Designing a nanobody against a DUF370 domain-containing protein

The target is a DUF370 domain-containing protein from Bacillaceae.

Target sequence: MFIHIGDDHVIQSKDVVAIIDHSLMTSSSIIEEMIFNQRKNRRVVETEEDHVKAIVITNDYIYFSPLSVFTLKKRANMKTTLNKLEDFSEESGG

Starting nanobody, numbered sequentially along the chain: QVQLQESGGGLVQAGGSLRLSCTYSGQISSIRYLGWFRQAPGKERETVATILRRSGASQYADAVKGRFTISRDNAKDTVYLEMNSLKPEDTAVYYCASGSSVYRRDRWSNWGQGTQVTVSS

Predicted starting complex, target first:
């Protein structure tokens, strides 16, 4: 199954290893260092977006997404029932 | 704004050693990356070494691996480049730079004036 993680990027949900909040980039030296190292290996897909909300880690690449962790997990067909009950208020408010 | 000032450049014989220092001031808390760059006559500026200010994790250009060491001293607001086994091809103006971008690579927004390193054969 394919999921959109931003205007220009579509990934397969089976390839997703983790979806983490953008704040962990600055609050976790382990995450900061991991991304620093993966850039050396050319495994980071750079973005021009200024409002990154999530870091999407896949088997092959790391992506920066303007979509929230909640939205990305919903698109990956995770917790479909919960998303149906709560979805409209967060997306319409934001 | 961040201001950067390099020092320690000079003339050294091939096989010799030199230590560059770069002090930074201003909005220091905004700094995520520090780096050393160089530009030889007739060549484009190139990355030499980069370091994360917070963790100290470092990366090097292939041409300097094993010979150069980048480090920082957060108590003195200083980044260093220790250069050993110097070669004539290391001759260049060396620049210190800082960056604050979290999500965009190579956003080096503040630069020093540069310090000349000359390696004689």
């Amino acid at each position: 199954m394919f999921i959109h993680i931003g205007d220009d990027h579509v990934i397969q949900s089976k390839d997703v290893v983790a979806i983490i909040d953008h704040s962990l980039m600055t609050s976790s030296s382990i995450i900061e260092e991991m991304i620093f190292n993966q850039r050396k290996n050319r495994r980071v897909v750079e973005t021009e977006e200024d409002h990154v909300k999530a870091i999407v880690i896949t088997n092959d690449y790391i992506y920066f997404s303007p979509l929230s962790v909640f939205t990305l997990k919903k698109r990956a067909n995770m917790k479909t029932t919960l998303n149906k009950l709560e979805d409209f208020s967060e997306e319409s408010g934001g | 704004q961040v201001q950067l000032q390099e020092s320690g450049g000079g003339l050294v014989q091939a096989g010799g050693s030199l230590r560059l220092s770069c002090t930074y001031s201003g909005q220091i808390s905004s700094i995520r990356y520090l780096g050393w760059f160089r530009q030889a006559p007739g060549k484009e500026r190139e990355t030499v070494a980069t370091i994360l200010r917070r963790s100290g994790a470092s990366q090097y250009a292939d041409a300097v691996k094993g010979r150069f060491t980048i480090s920082r001293d957060n108590a003195k607001d200083t980044v260093y480049l220790e250069m050993n086994s110097l070669k004539p091809e290391d001759t260049a103006v060396y620049y210190c730079a800082s960056g604050s971008s979290v999500y965009r690579r190579d956003r080096w927004s503040n630069w020093g004036q540069g310090t000349q390193v000359t390696v004689s054969s």

All structures and binding changes here come from a computer model that rates predicted interfaces, and none is measured.

Variant 1. The binder's Tyr103, in CDR3, rests against target Val52 and Phe64. What happens with Tyr103Met? Result: The substitution is predicted to be tolerated, with essentially no change, and the parent sequence stays. Methionine keeps both contacts, adds target His22 and Met25, and hydrogen-bonds through its backbone to target Arg39. This largely nonpolar patch apparently accepts a flexible chain in place of a ring.

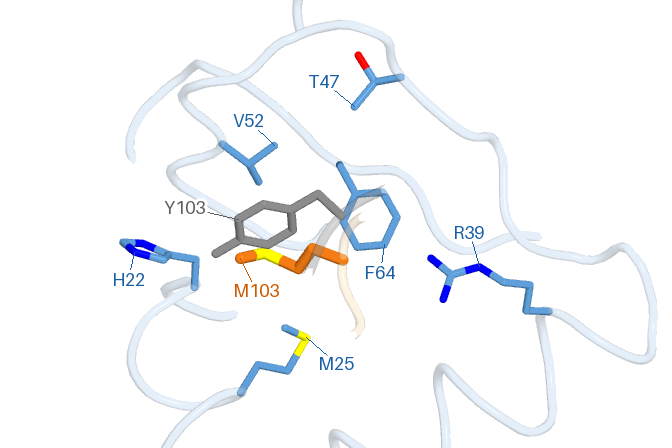
Tyr103Met, with the old side chain gray, the new one orange, and target residues including Met25, Val52 and Phe64 blue. These views use one predicted model apiece and draw its polar contacts as dashes; the description keeps to bonds found in a majority of the models.

Variant 2. In CDR2, the binder's Gln59 lies against target Phe36 and Lys40 and hydrogen-bonds to the Phe36 backbone. How does Gln59His fare? Result: Predicted binding is weaker. The model finds no reliable arrangement of the complex, so the cause is unclear.

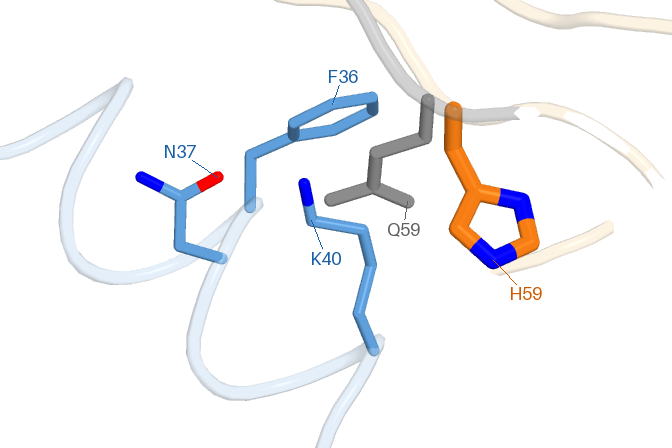
Gln59His beside target Phe36, Asn37 and Lys40.

Variant 3. Next to Tyr103, the binder's Arg104 forms a salt bridge with target Asp50 and touches target Glu48, hydrogen-bonding to its backbone. What does Tyr103Arg/Arg104Pro do? Result: The pair is predicted to be damaging. The pose is uncertain, but a charge in a nonpolar patch and the loss of a salt bridge are both plausible costs.

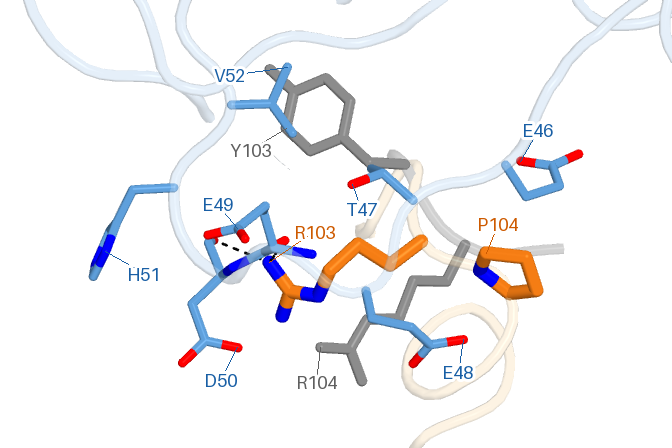
Tyr103Arg/Arg104Pro with the target stretch from Glu46 to Val52.

Variant 4. The binder's CDR2 residue Leu52 sits on Glu32, Glu33 and Phe36 of a target helix, while its Ser58 only grazes Phe36. What follows from Leu52Ser/Ser58Asp? Result: Predicted binding is far weaker, and no dependable pose emerges. Serine may leave the helix poorly covered, though the new aspartate could also contribute.

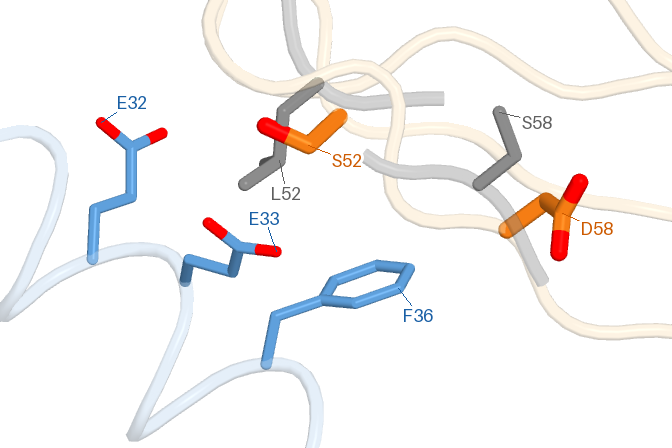
Leu52Ser/Ser58Asp near target Glu32, Glu33 and Phe36.

Variant 5. The binder's Gln59 still meets target Phe36 and Lys40, and its Tyr103 meets target Val52 and Phe64. How does Gln59Arg/Tyr103Phe compare? Result: It is inferior by the score, and the model cannot place it with confidence. Arginine may repel target Lys40, but its effect cannot be separated from the loss of the tyrosine hydroxyl.

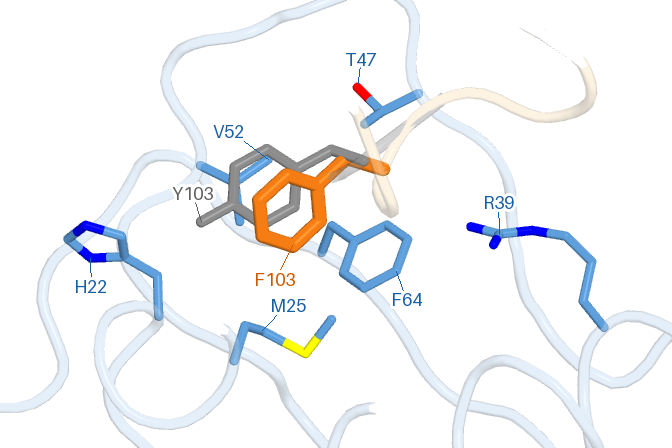
Tyr103Phe with target residues including His22, Val52 and Phe64.

Variant 6. What if Tyr103Ile puts a branched side chain where the binder's ring touches target Val52 and Phe64? Result: The substitution is predicted to be advantageous and enters the parent sequence. Isoleucine retains those contacts, reaches target Met25 and makes a backbone hydrogen bond to target Arg39. The binder's Val102 also gains target Glu32 and Ile35. Methionine produced most of these contacts without benefit, so the difference may lie in how the loop settles against Ile35.

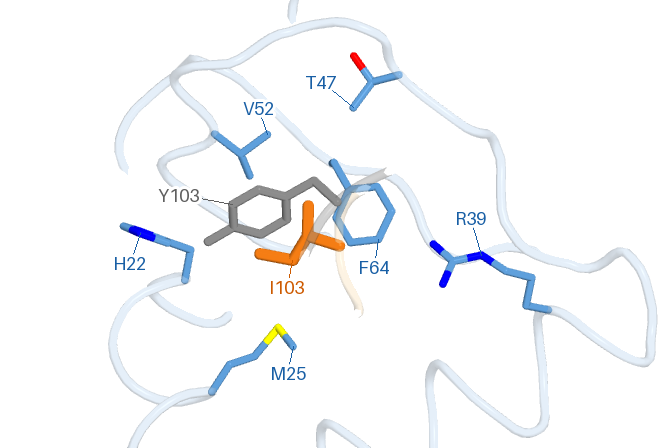
Tyr103Ile among target residues including Met25, Arg39, Val52 and Phe64.

Variant 7. The binder's Tyr33, in CDR1, has no consistent target contact. Its Val102 touches target Met25, Glu32 and Ile35, with a backbone hydrogen bond to target Arg39. What comes of Tyr33Glu/Val102Ile? Result: Predicted binding is stronger, and both substitutions are carried forward. The new glutamate lies against target Phe36 and forms a salt bridge with Arg39, while Ile102 keeps valine's contacts. Binder residues 103 and 105 gain backbone hydrogen bonds with target Thr47. Some contacts go, including a salt bridge from binder Arg32 to target Glu32. The new charge pair is a likely contributor, but this variant cannot divide the credit.

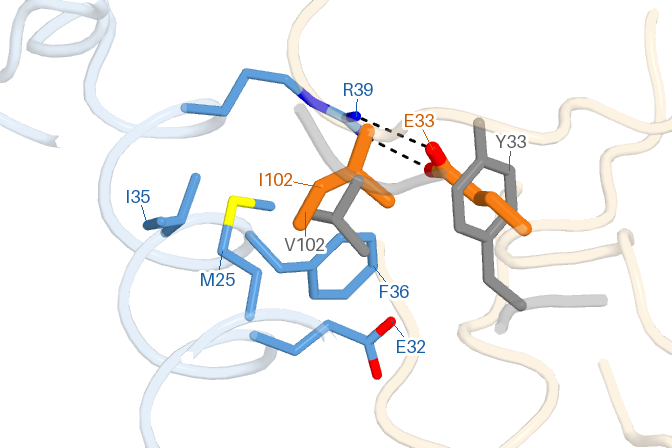
Tyr33Glu/Val102Ile with target Met25, Glu32, Ile35, Phe36 and Arg39.

Variant 8. The binder's Arg32, in CDR1, now only brushes target Thr26 and Glu32. What is the effect of Arg32Thr? Result: The change is predicted to be harmful. Threonine does touch target Glu32, but binder Glu33 loses its salt bridge to Arg39 and Ile103 loses its hold on Thr47. A residue with little direct contact may still help position its neighbors.

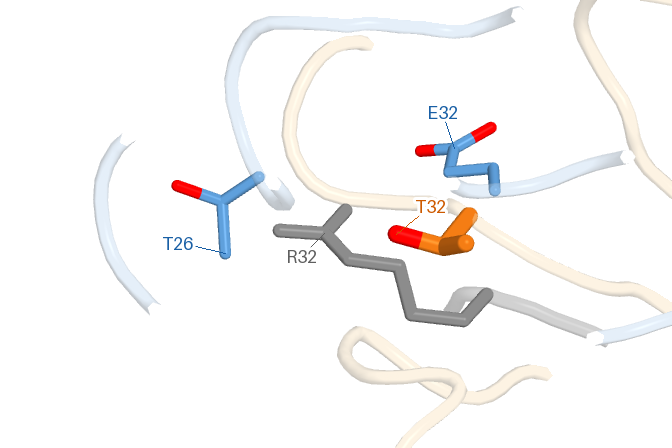
Arg32Thr beside target Thr26 and Glu32.

Variant 9. The binder's Gln59 touches target Phe36 and Lys40, while its Arg104 pairs with target Asp50 and hydrogen-bonds to the backbone of Glu48 and Glu49. Where does Gln59Arg/Arg104Tyr lead? Result: It is far inferior by the score, with no trustworthy pose. It removes a positive charge from an acidic target loop and adds one beside a lysine, and either could be costly.

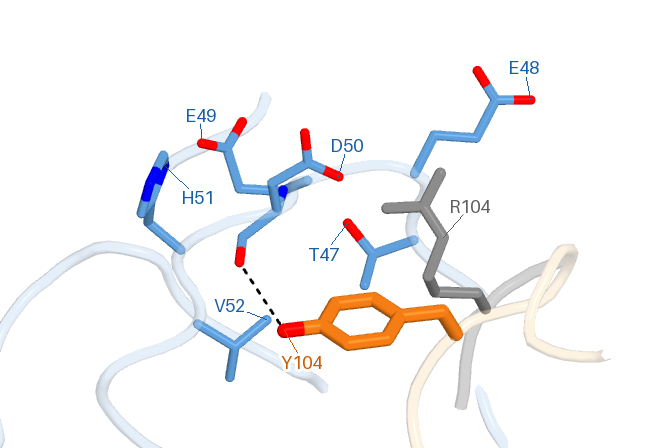
Arg104Tyr by the target stretch from Thr47 to Val52.

Variant 10. In CDR3, the binder's Arg107 forms a salt bridge with target Glu46 and leans on target Arg39 despite their like charges. What does Arg107Lys bring? Result: Predicted binding is weaker. Lysine keeps the salt bridge and stays near Arg39 but no longer lies against it. Binder Arg104 also loses its hydrogen bonds to the target backbone. Arginine's flat tip may support the loop in a way that charge alone cannot.

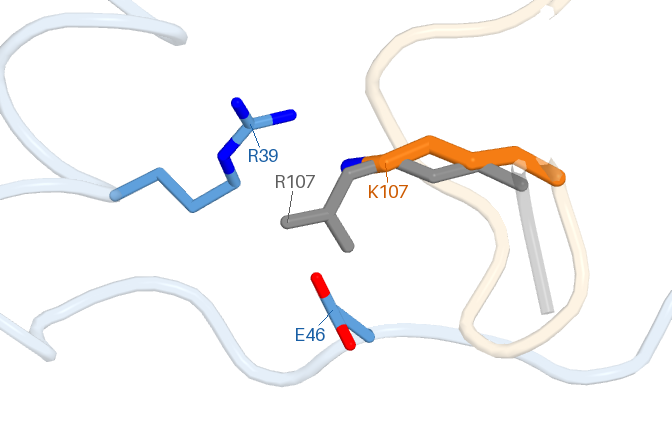
Arg107Lys with target Arg39 and Glu46.

Variant 11. The binder's Arg54, in CDR2, pairs with target Glu32, touches Ser29 and hydrogen-bonds to the backbone of Met25 and Thr26. Its Ile103 contacts target Met25, Thr47, Val52 and Phe64. How does Arg54Gln/Ile103Leu perform? Result: The pair is predicted to be severely damaging. Glutamine merely skims Ser29, while leucine gains target His22 and Ile55 but loses Thr47. The salt bridge from binder Glu33 to Arg39 also disappears. Losing the arginine's polar bonds probably matters, although leucine may share responsibility.

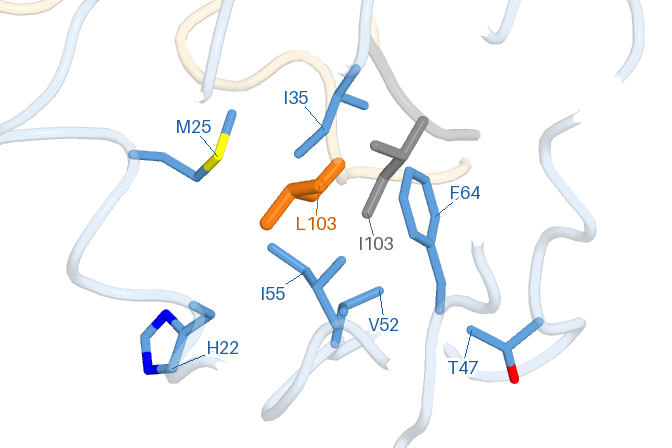
Ile103Leu with target residues including His22, Met25, Thr47, Ile55 and Phe64.

Variant 12. The binder's Glu33 touches target Phe36 and pairs with target Arg39. What happens when Glu33Phe puts a ring there? Result: The variant is inferior by the score. Like the original tyrosine, phenylalanine finds no lasting contact. Binder Ile103 also lets go of Thr47, and new bonds elsewhere do not compensate. This suggests that the acid itself is useful opposite Arg39.

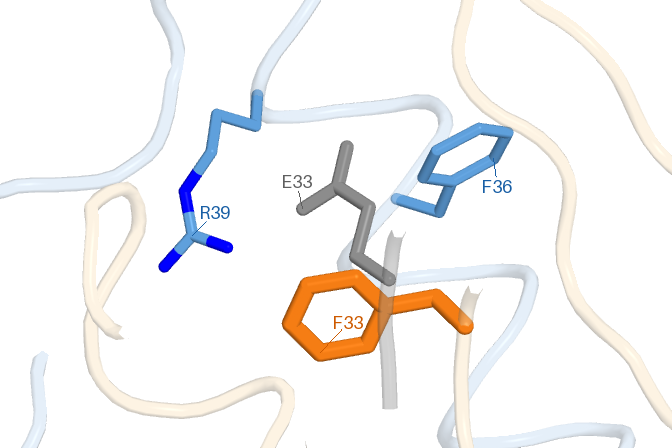
Binder Glu33Phe near target Phe36 and Arg39.

Variant 13. The binder's Leu52 still covers target Glu32, Glu33 and Phe36. How does the smaller, nonpolar side chain of Leu52Val do? Result: Predicted binding is much weaker, and the placement is uncertain. Being nonpolar is apparently not enough, and leucine's reach or shape may be needed.

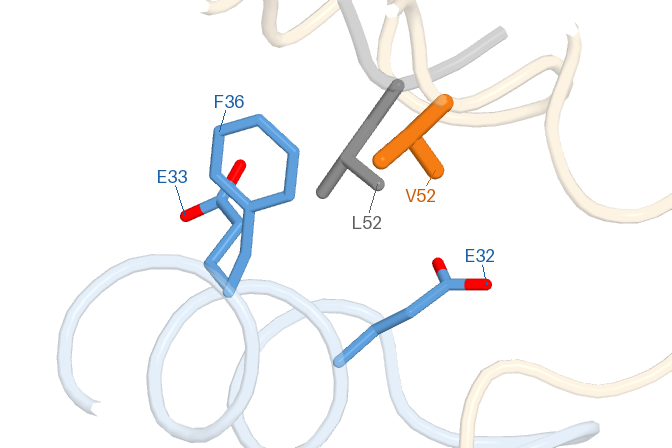
Binder Leu52Val facing target Glu32, Glu33 and Phe36.

Variant 14. What about Leu52Asp, against the same three target residues? Result: This is predicted to be very harmful, again without a reliable pose. Aspartate would bring a negative charge up to two glutamates and, like serine and valine, offers less nonpolar surface to Phe36.

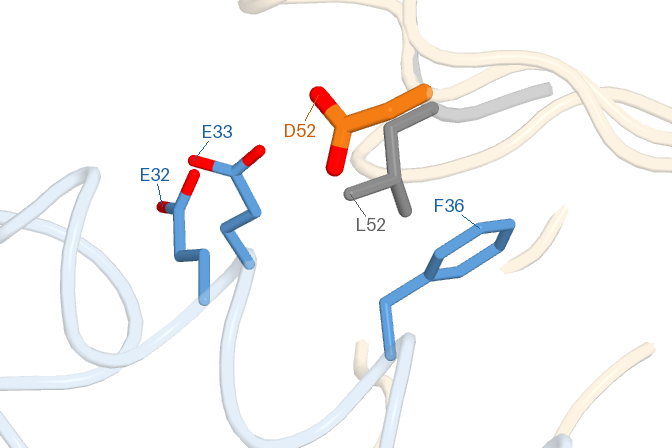
Leu52Asp facing target Glu32, Glu33 and Phe36.

Variant 15. The binder's Gln59 remains against target Phe36 and Lys40. What does Gln59Tyr change? Result: The variant is superior by the score and becomes the parent sequence. Tyrosine touches the same two residues, so the contacts alone do not explain the gain. Its broad, neutral ring may cover them better than glutamine or the smaller histidine, without arginine's positive charge.

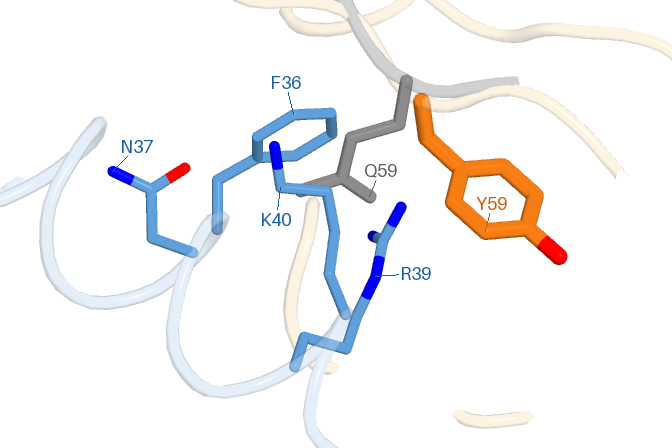
Gln59Tyr with target Phe36, Asn37, Arg39 and Lys40.

Variant 16. The binder's Ser55, in CDR2, hardly reaches target Glu33. Its Ile103 touches target Met25, Thr47, Val52 and Phe64, with a backbone hydrogen bond to Thr47. What is the outcome of Ser55Arg/Ile103Tyr? Result: The pair is predicted to be helpful, and both are kept. Arginine lies along target Ser29 and Ile30 and forms a salt bridge with target Glu33. The restored tyrosine keeps isoleucine's contacts and hydrogen-bonds to target His22, while binder Tyr59 loses touch with Phe36. Either substitution could drive the gain, so tyrosine is not shown to beat isoleucine on its own.

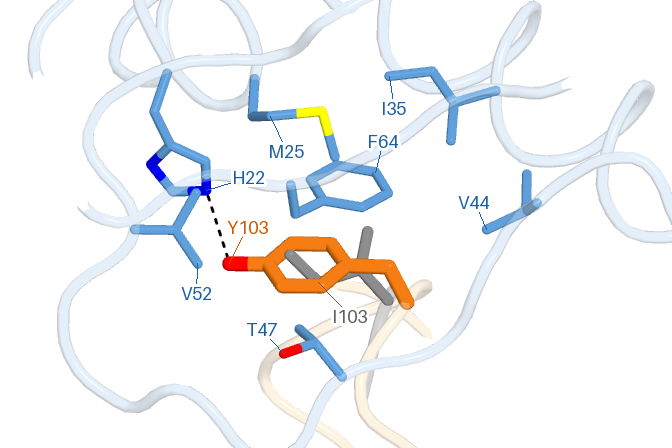
Ile103Tyr with target residues including His22, Met25, Thr47, Val52 and Phe64.

The best design overall is variant 16, which differs from the start by Tyr33Glu/Ser55Arg/Gln59Tyr/Val102Ile. Its predicted binding is far stronger than that of the starting nanobody, and its interface is modelled with confidence.

Final sequence: QVQLQESGGGLVQAGGSLRLSCTYSGQISSIRELGWFRQAPGKERETVATILRRRGASYYADAVKGRFTISRDNAKDTVYLEMNSLKPEDTAVYYCASGSSIYRRDRWSNWGQGTQVTVSS

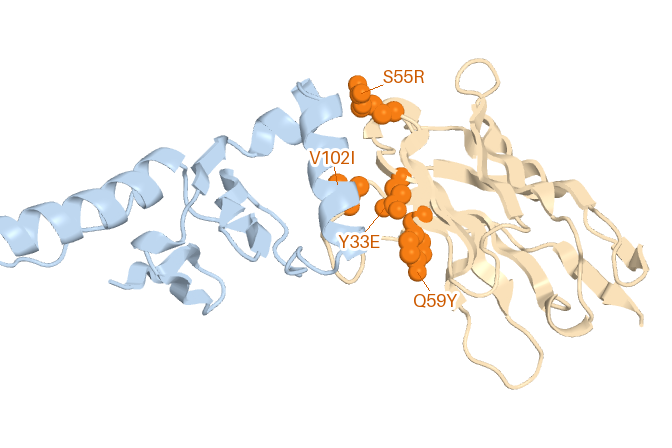
The whole final complex, with the target pale blue, the binder pale orange and side chains that differ from the start as orange spheres.

The predictions favor a binder that combines well-fitted nonpolar side chains with complementary charges. Leucine at binder position 52 covers the target helix at Phe36, and isoleucine at 102 lies on target Met25 and Ile35. Position 103 takes a sizeable uncharged side chain, isoleucine or tyrosine, against target Val52 and Phe64. Tyrosine suits position 59, beside target Lys40.

Around these, the model favors arginines facing the target's acids: binder positions 32 and 54 toward Glu32, 55 toward Glu33, and 104, 105 and 107 toward the loop bearing Glu46, Glu48 and Asp50. Binder position 33 prefers glutamate, opposite target Arg39.

The predictions argue against a smaller or acidic residue at binder position 52, histidine at 59, phenylalanine at 33, threonine at 32 and lysine at 107. They also discourage arginine at 59 and replacing Arg54 or Arg104, although those changes were tried only in pairs.